Scientist: A tryptophan in a loop stands out at this site on the CdiI immunity protein domain-containing protein from Erythrobacteraceae. The design facing it is a 91-residue minibinder.

The target sequence is: MNHFPPTEIRNLNELEAFDAMIAFIRAYWELRGKTSDDIANLLSNIDRNVWANGVPGDPASWGDWQIAVSSVLRTNGS

The starting binder is: MKEKIKKELEELLELVKEKGVIKSKGKQIEIIKMLERLIKELDLEKIKEFVDVHKVIVNHKKSKEVFSKEGRKEFKKYLEELEKLLEKANQ

The predicted pose of the binder on its target:
Amino acid sequence: MNHFPPTEIRNLNELEAFDAMIAFIRAYWELRGKTSDDIANLLSNIDRNVWANGVPGDPASWGDWQIAVSSVLRTNGS
Amino acid sequence: MKEKIKKELEELLELVKEKGVIKSKGKQIEIIKMLERLIKELDLEKIKEFVDVHKVIVNHKKSKEVFSKEGRKEFKKYLEELEKLLEKANQ
């Protein structure tokens, strides 16, 4: 069992982190049998295979994401 | 097999464009753009993800807030046919 936090930590930019978040949520939803309507709607809203420029299906999702990123960075002093 | 899948997606796109099928204009446009992209790319994995997600959405009782009653019924039929075609494509 590895100690947390691990000593090998990767850096992701905001967009890479967003895409990783999508993959994580989709994997969770699939593991649980693809039953949650709330997660299905979330996945639909944040999907980036919608608009030609790659913004999320619900474009407000990107702004909401940036607010969350800012919150994490303030807390960690990054 | 991709030709059949493309035809089903094109018919679903026409359904979604119909006034009143999807109650929210913003959600309607979003789904239209999803379908246009899926039709252009014909990436079977992405089409399966679309079907999996929207089957859950359309079958939930809260879908009445998103779709008209008849629109929901027709949308579900297209998703079920797409699922069958995708299964055959994987065989």
């Amino acid at each position: 069992m590895n100690h947390f936090p691990p000593t090998e930590i990767r850096n992701l930019n905001e967009l890479e982190a967003f895409d990783a978040m999508i993959a994580f949520i989709r994997a969770y939803w699939e593991l649980r049998g693809k039953t949650s309507d709330d997660i299905a709607n979330l996945l639909s809203n944040i999907d980036r295979n919608v608009w030609a420029n790659g913004v999320p299906g619900d474009p407000a999702s990107w702004g909401d994401w940036q607010i969350a990123v800012s919150s994490v960075l303030r807390t960690n002093g990054s | 097999m991709k030709e059949k899948i493309k035809k089903e997606l094109e018919e679903l796109l026409e359904l979604v464009k119909e006034k009143g099928v999807i109650k929210s204009k913003g959600k309607q446009i979003e789904i239209i753009k999803m379908l246009e992209r899926l039709i252009k790319e014909l990436d079977l994995e992405k089409i399966k993800e679309f079907v999996d997600v929207h089957k859950v959405i359309v079958n939930h009782k809260k879908s009445k807030e998103v779709f008209s009653k008849e629109g929901r019924k027709e949308f579900k039929k297209y998703l079920e046919e797409l699922e069958k075609l995708l299964e055959k494509a994987n065989q």

How do they meet?

Colleague: The binder's second helix lies against that tryptophan, target Trp51, and its neighbours Asn49 and Val50. Its third helix covers target Arg26, Trp29, Lys34 and Ala40, and the following loop reaches target Asp37 and Asp38. All structures and binding outcomes here are computed, not measured. Each variant is compared with its parent, the best design so far.

Scientist: What does binder Leu38 to Lys do in the second helix?

Colleague: Predicted affinity is much higher. The leucine only grazes target Asn49, whereas the lysine hydrogen bonds to its side chain and backbone, so a long hydrogen-bond donor seems to suit this polar spot. Other contacts shift too: binder Lys46 settles against Asn49, while binder Arg37 and Lys27 lose their hydrogen bonds to target Asn49 and Asn45, respectively. This variant becomes the parent.

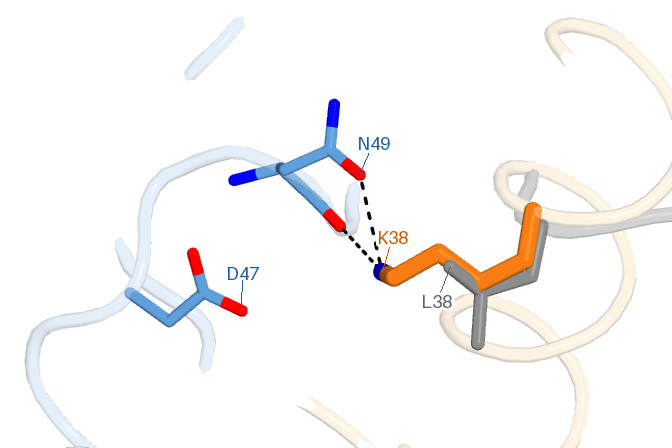
Binder Leu38 to Lys, with the old side chain gray, the new one orange, and target Asp47 and Asn49 blue. The close-ups each come from a single predicted structure, whose polar contacts are dashed; a bond that most other predictions lack is treated as absent in the text.

Scientist: And Lys27 to Glu, earlier in that helix?

Colleague: Computed binding goes down sharply. The parent's lysine only brushes target Asn45, yet the variant cannot be placed reliably on the target. An added negative charge may be unwelcome at a site rich in aspartates, but the contacts don't explain so large a drop.

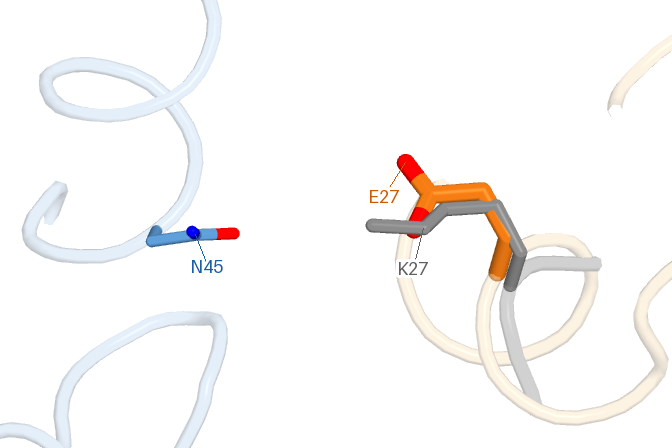
Binder Lys27 to Glu, overlaid on the parent's pose, near target Asn45.

Scientist: What about Glu49 to Thr, in the binder's third helix?

Colleague: It is a far poorer predicted binder. The glutamate rests against target Arg26 and forms a salt bridge with it, while the short, neutral threonine hardly reaches it. Losing that charge pair is the likely cost, though binder Arg37 also loses its hydrogen bond to the target Trp51 backbone. A new salt bridge from binder Lys38 to target Asp47 doesn't compensate.

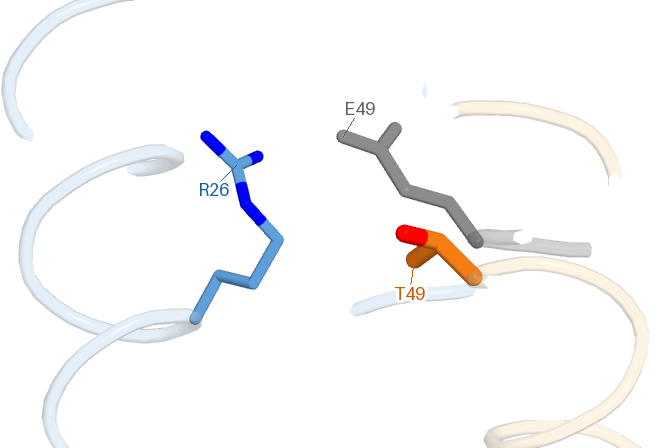
Binder Glu49 to Thr beside target Arg26.

Scientist: How does Glu30 to His fare in the binder's second helix?

Colleague: Computed binding goes up. Both side chains lie against target Gly57, but histidine adds a hydrogen bond to the backbone of target Ser44. Target Val50 also trades its contact with binder Lys33 for one with Arg37. The gain could reflect the new bond or the removal of a negative charge near target Asp58. His30 joins Lys38 in the parent.

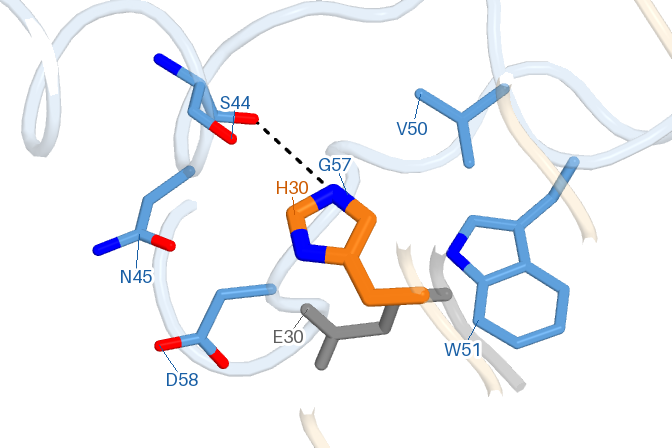
Binder Glu30 to His with target Ser44, Val50, Gly57 and Asp58.

Scientist: What happens with binder Val53 to Met, in the third helix?

Colleague: Predicted affinity is much lower. Valine fits against target Trp29 and Ala40. Methionine keeps Trp29 and extends to target Leu43 and Ser44, but gives up Ala40. I infer that this space suits a compact side chain, and that reaching farther is no substitute for a close fit.

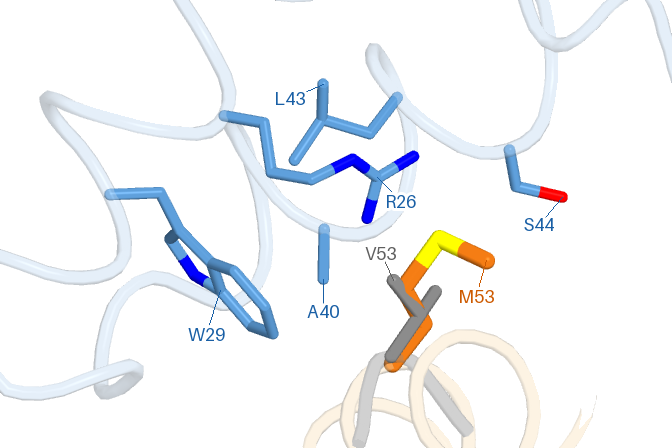
Binder Val53 to Met among target Trp29, Ala40, Leu43 and Ser44.

Scientist: And His60 to Asp, in the binder loop after that helix?

Colleague: That substitution is predicted to weaken binding greatly. Histidine leans on target Asp37, and with aspartate there is no dependable model of the complex. Repulsion between neighbouring carboxylates is a plausible cause.

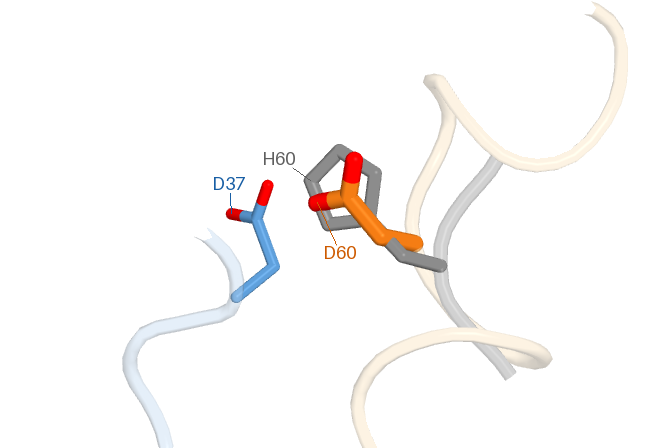
Binder His60 to Asp near target Asp37.

Scientist: Back in the third helix, what does binder Asp52 to Met do?

Colleague: Computed binding falls steeply. The aspartate sits against target Trp29 and Lys34 and makes a salt bridge with the lysine, although it is also near the like charge of target Glu30. With methionine, the binder's placement is uncertain. The salt bridge probably matters more than any relief from that repulsion.

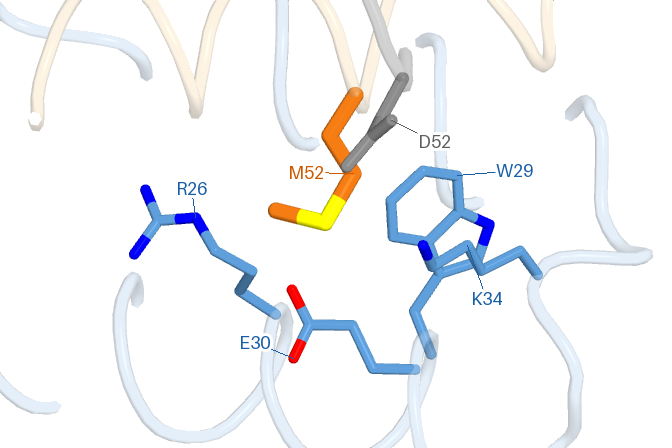
Binder Asp52 to Met with target Arg26, Trp29, Glu30 and Lys34.

Scientist: What about Lys46 to Tyr, in the same binder helix?

Colleague: The variant is a much poorer predicted binder. Tyrosine keeps the lysine's contact with target Asn49 and adds packing and a hydrogen bond to target Asp47, while binder His60 gains a hydrogen bond to target Asp37. Those gains don't account for the result. Perhaps the lysine's positive charge is useful near this acidic surface.

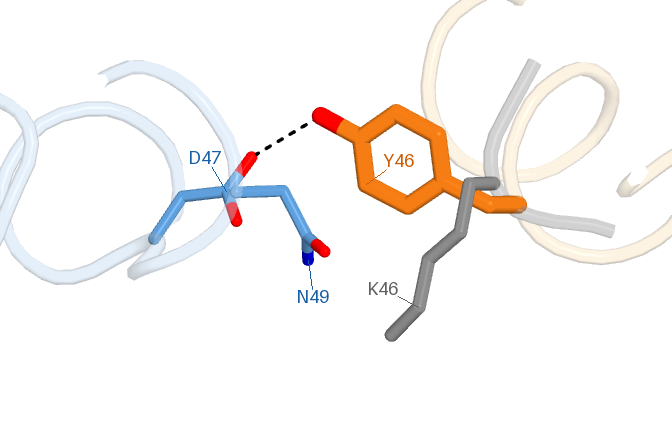
Binder Lys46 to Tyr beside target Asp47 and Asn49.

Scientist: How does His60 to Tyr fare in the binder's loop?

Colleague: Predicted affinity is lower. Either ring rests on target Asp37, so the contacts offer no clear reason. The larger tyrosine may simply be harder for the loop to accommodate.

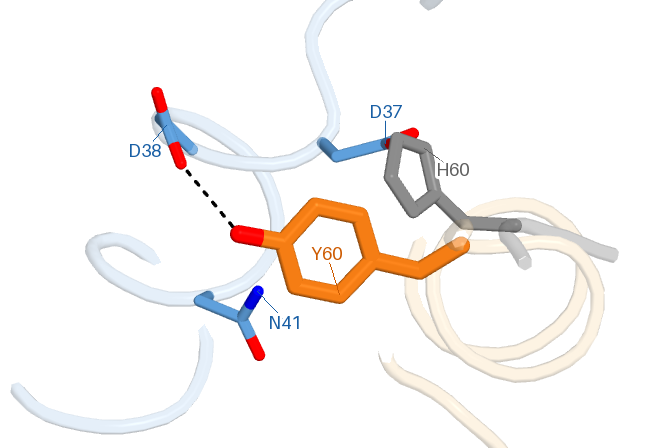
Binder His60 to Tyr near target Asp37.

Scientist: And binder Arg37 to Tyr, in the second helix?

Colleague: It is predicted to weaken binding substantially. Arginine lies along target Asn49 and Val50 and hydrogen bonds to the backbone of target Trp51. Tyrosine retains the packing but bonds to Asn49 instead. Meanwhile, binder Lys38 and Glu41 lose hydrogen bonds to that asparagine, and binder Lys46 loses contact with it. The ring seems both to give up the backbone bond and to unsettle its neighbours.

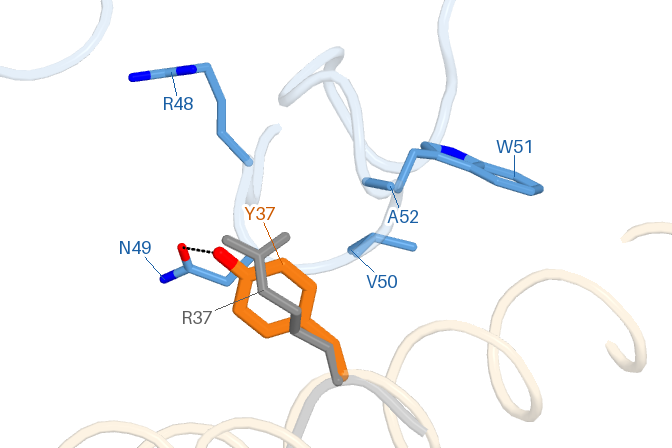
Binder Arg37 to Tyr with target Asn49, Val50 and Trp51.

Scientist: What does binder His30 to Leu do in that helix?

Colleague: Computed binding is essentially unchanged, so the parent keeps histidine. Leucine cannot make the hydrogen bond to the target Ser44 backbone, but it maintains contact with target Gly57 and adds Val50. That bond therefore looks dispensable, at least when nonpolar packing takes its place.

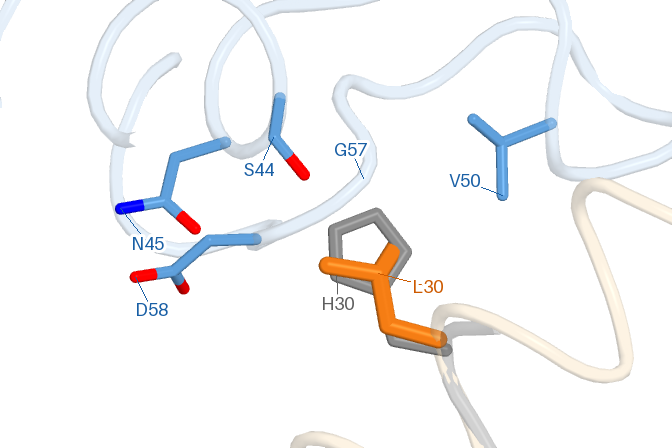
Binder His30 to Leu with target Ser44, Val50 and Gly57.

Scientist: What about Val53 to Phe, in the binder's third helix?

Colleague: Predicted affinity is far lower. Valine's fit against target Trp29 and Ala40 gives way to a complex with no trustworthy arrangement. Phenylalanine is also hydrophobic, but its rigid ring probably needs more room than the facing helices allow.

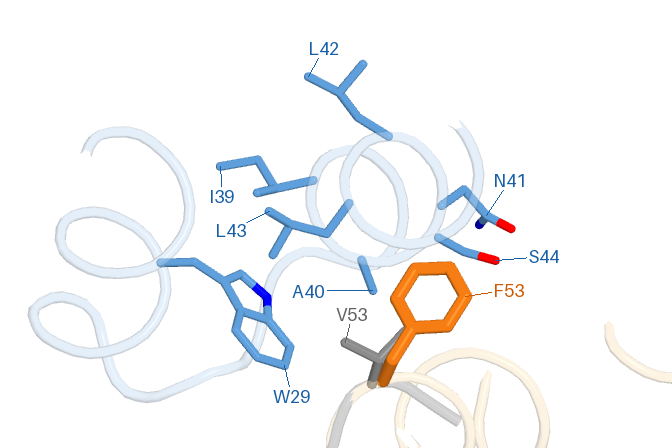
Binder Val53 to Phe, overlaid on the parent's pose, with target Trp29, Ala40, Leu43 and Ser44.

Scientist: And Arg37 to Val, in the binder's second helix?

Colleague: Computed binding goes down a long way. Valine still touches target Asn49 and Val50, but its side chain cannot hydrogen bond to the target Trp51 backbone. Tyrosine loses the same bond while keeping the same packing, which suggests that arginine's reach and polar tip are what count.

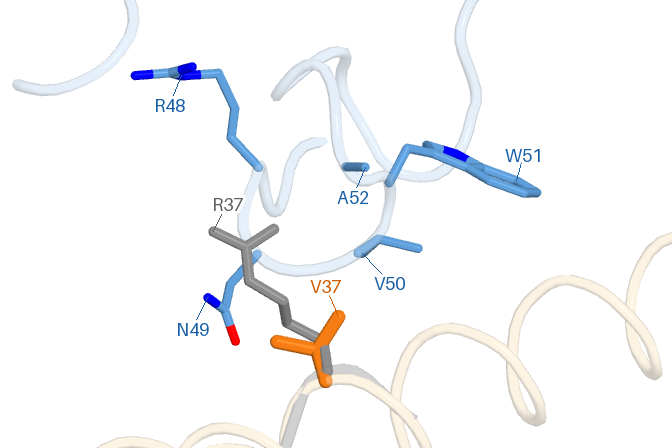
Binder Arg37 to Val with target Asn49, Val50 and Trp51.

Scientist: How does binder Val53 to Trp fare in the third helix?

Colleague: It makes a far poorer predicted binder. No convincing bound arrangement emerges to replace valine's packing against target Trp29 and Ala40. Methionine, phenylalanine and tryptophan are all larger than valine, so limited space would explain all three results.

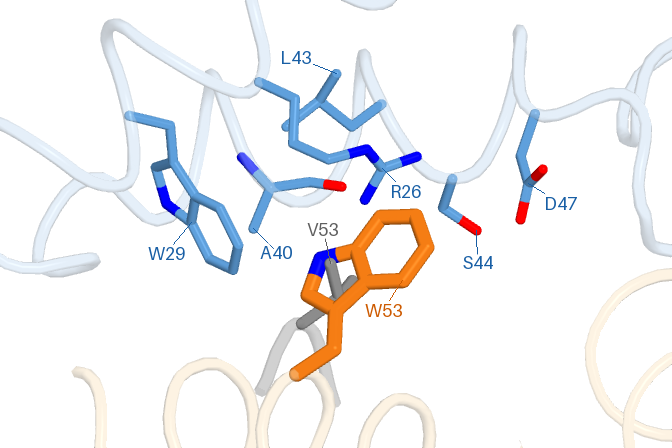
Binder Val53 to Trp, overlaid on the parent's pose, with target Trp29, Ala40, Leu43 and Ser44.

Scientist: What happens with His60 to Gly, in the binder's loop?

Colleague: The substitution is predicted to strengthen binding. Glycine gives up nearly all of histidine's contact with target Asp37, but binder Lys61 now engages that aspartate through packing, a salt bridge and a backbone hydrogen bond. Binder Lys62 loses its salt bridge to target Asp38. Glycine's small size and flexibility may let the loop bring Lys61 into place. Gly60 is carried into the parent.

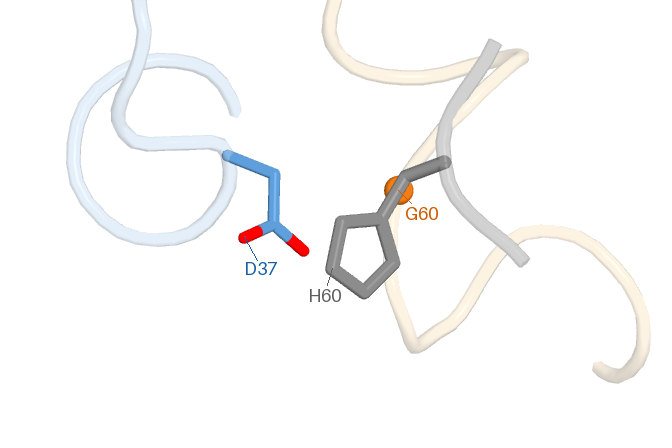
Binder His60 to Gly near target Asp37.

Scientist: And binder His30 to Ala, in the second helix?

Colleague: Predicted affinity is lower. In this parent, histidine rests against target Gly57, whereas alanine only skims target Val50, Trp51 and Gly57. Target Asn49 also loses hydrogen bonds from binder Lys38 and Glu41, and its contact with binder Lys46. Taken with the glutamate and leucine results, this suggests that the position needs some bulk without a negative charge.

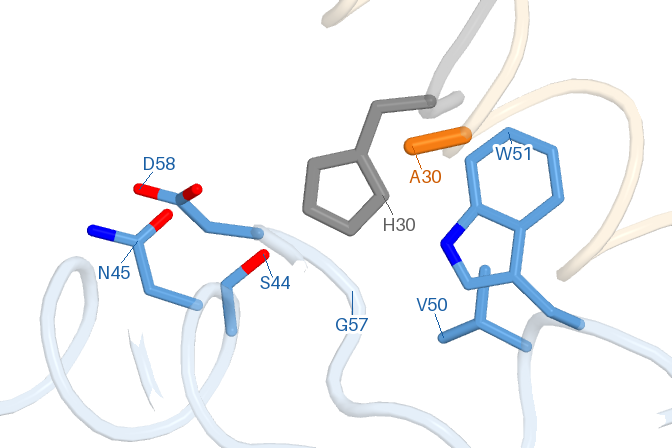
Binder His30 to Ala with target Val50, Trp51 and Gly57.

Scientist: Which design comes out best overall?

Colleague: The one combining Leu38 to Lys, Glu30 to His and His60 to Gly. Its predicted affinity is much higher than the starting binder's, and its interface is modelled with confidence.

Its sequence is: MKEKIKKELEELLELVKEKGVIKSKGKQIHIIKMLERKIKELDLEKIKEFVDVHKVIVNGKKSKEVFSKEGRKEFKKYLEELEKLLEKANQ

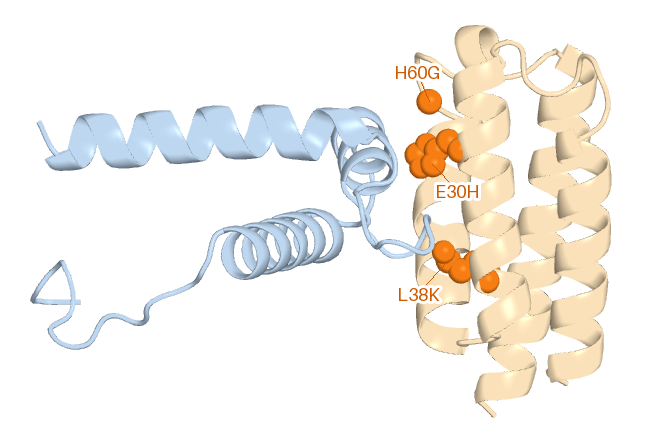
The whole final complex, with the target pale blue, the binder pale orange, and side chains that differ from the start as orange spheres.

Scientist: So what does this target want from a binder?

Colleague: Along the target's Asn49 to Trp51 stretch, the predictions favor long hydrogen-bond donors: binder Arg37 for the Trp51 backbone and binder Lys38 for Asn49, supported by binder Glu41 and Lys46. Binder Ile29, Lys33 and Met34 supply packing against target Trp51 and Val50, though no substitution tests them. At binder position 30, histidine or leucine serves about equally against target Gly57.

On the binder's third helix, they favor compact Val53 against target Trp29 and Ala40, with binder Val56 and Ile57 extending the nonpolar patch. Beside it, the binder's acidic Glu49 and Asp52 pair with target Arg26 and Lys34. In the binder's loop, they favor glycine at 60, with Lys61 reaching target Asp37 and Asp38.

The predictions argue against enlarging binder position 53, placing acids at 27, 30 or 60, shrinking 30 to alanine, or putting tyrosine at 46 or 60. They also disfavor giving up the salt bridges at binder positions 49 and 52, or the arginine at 37, even for a side chain that preserves its packing.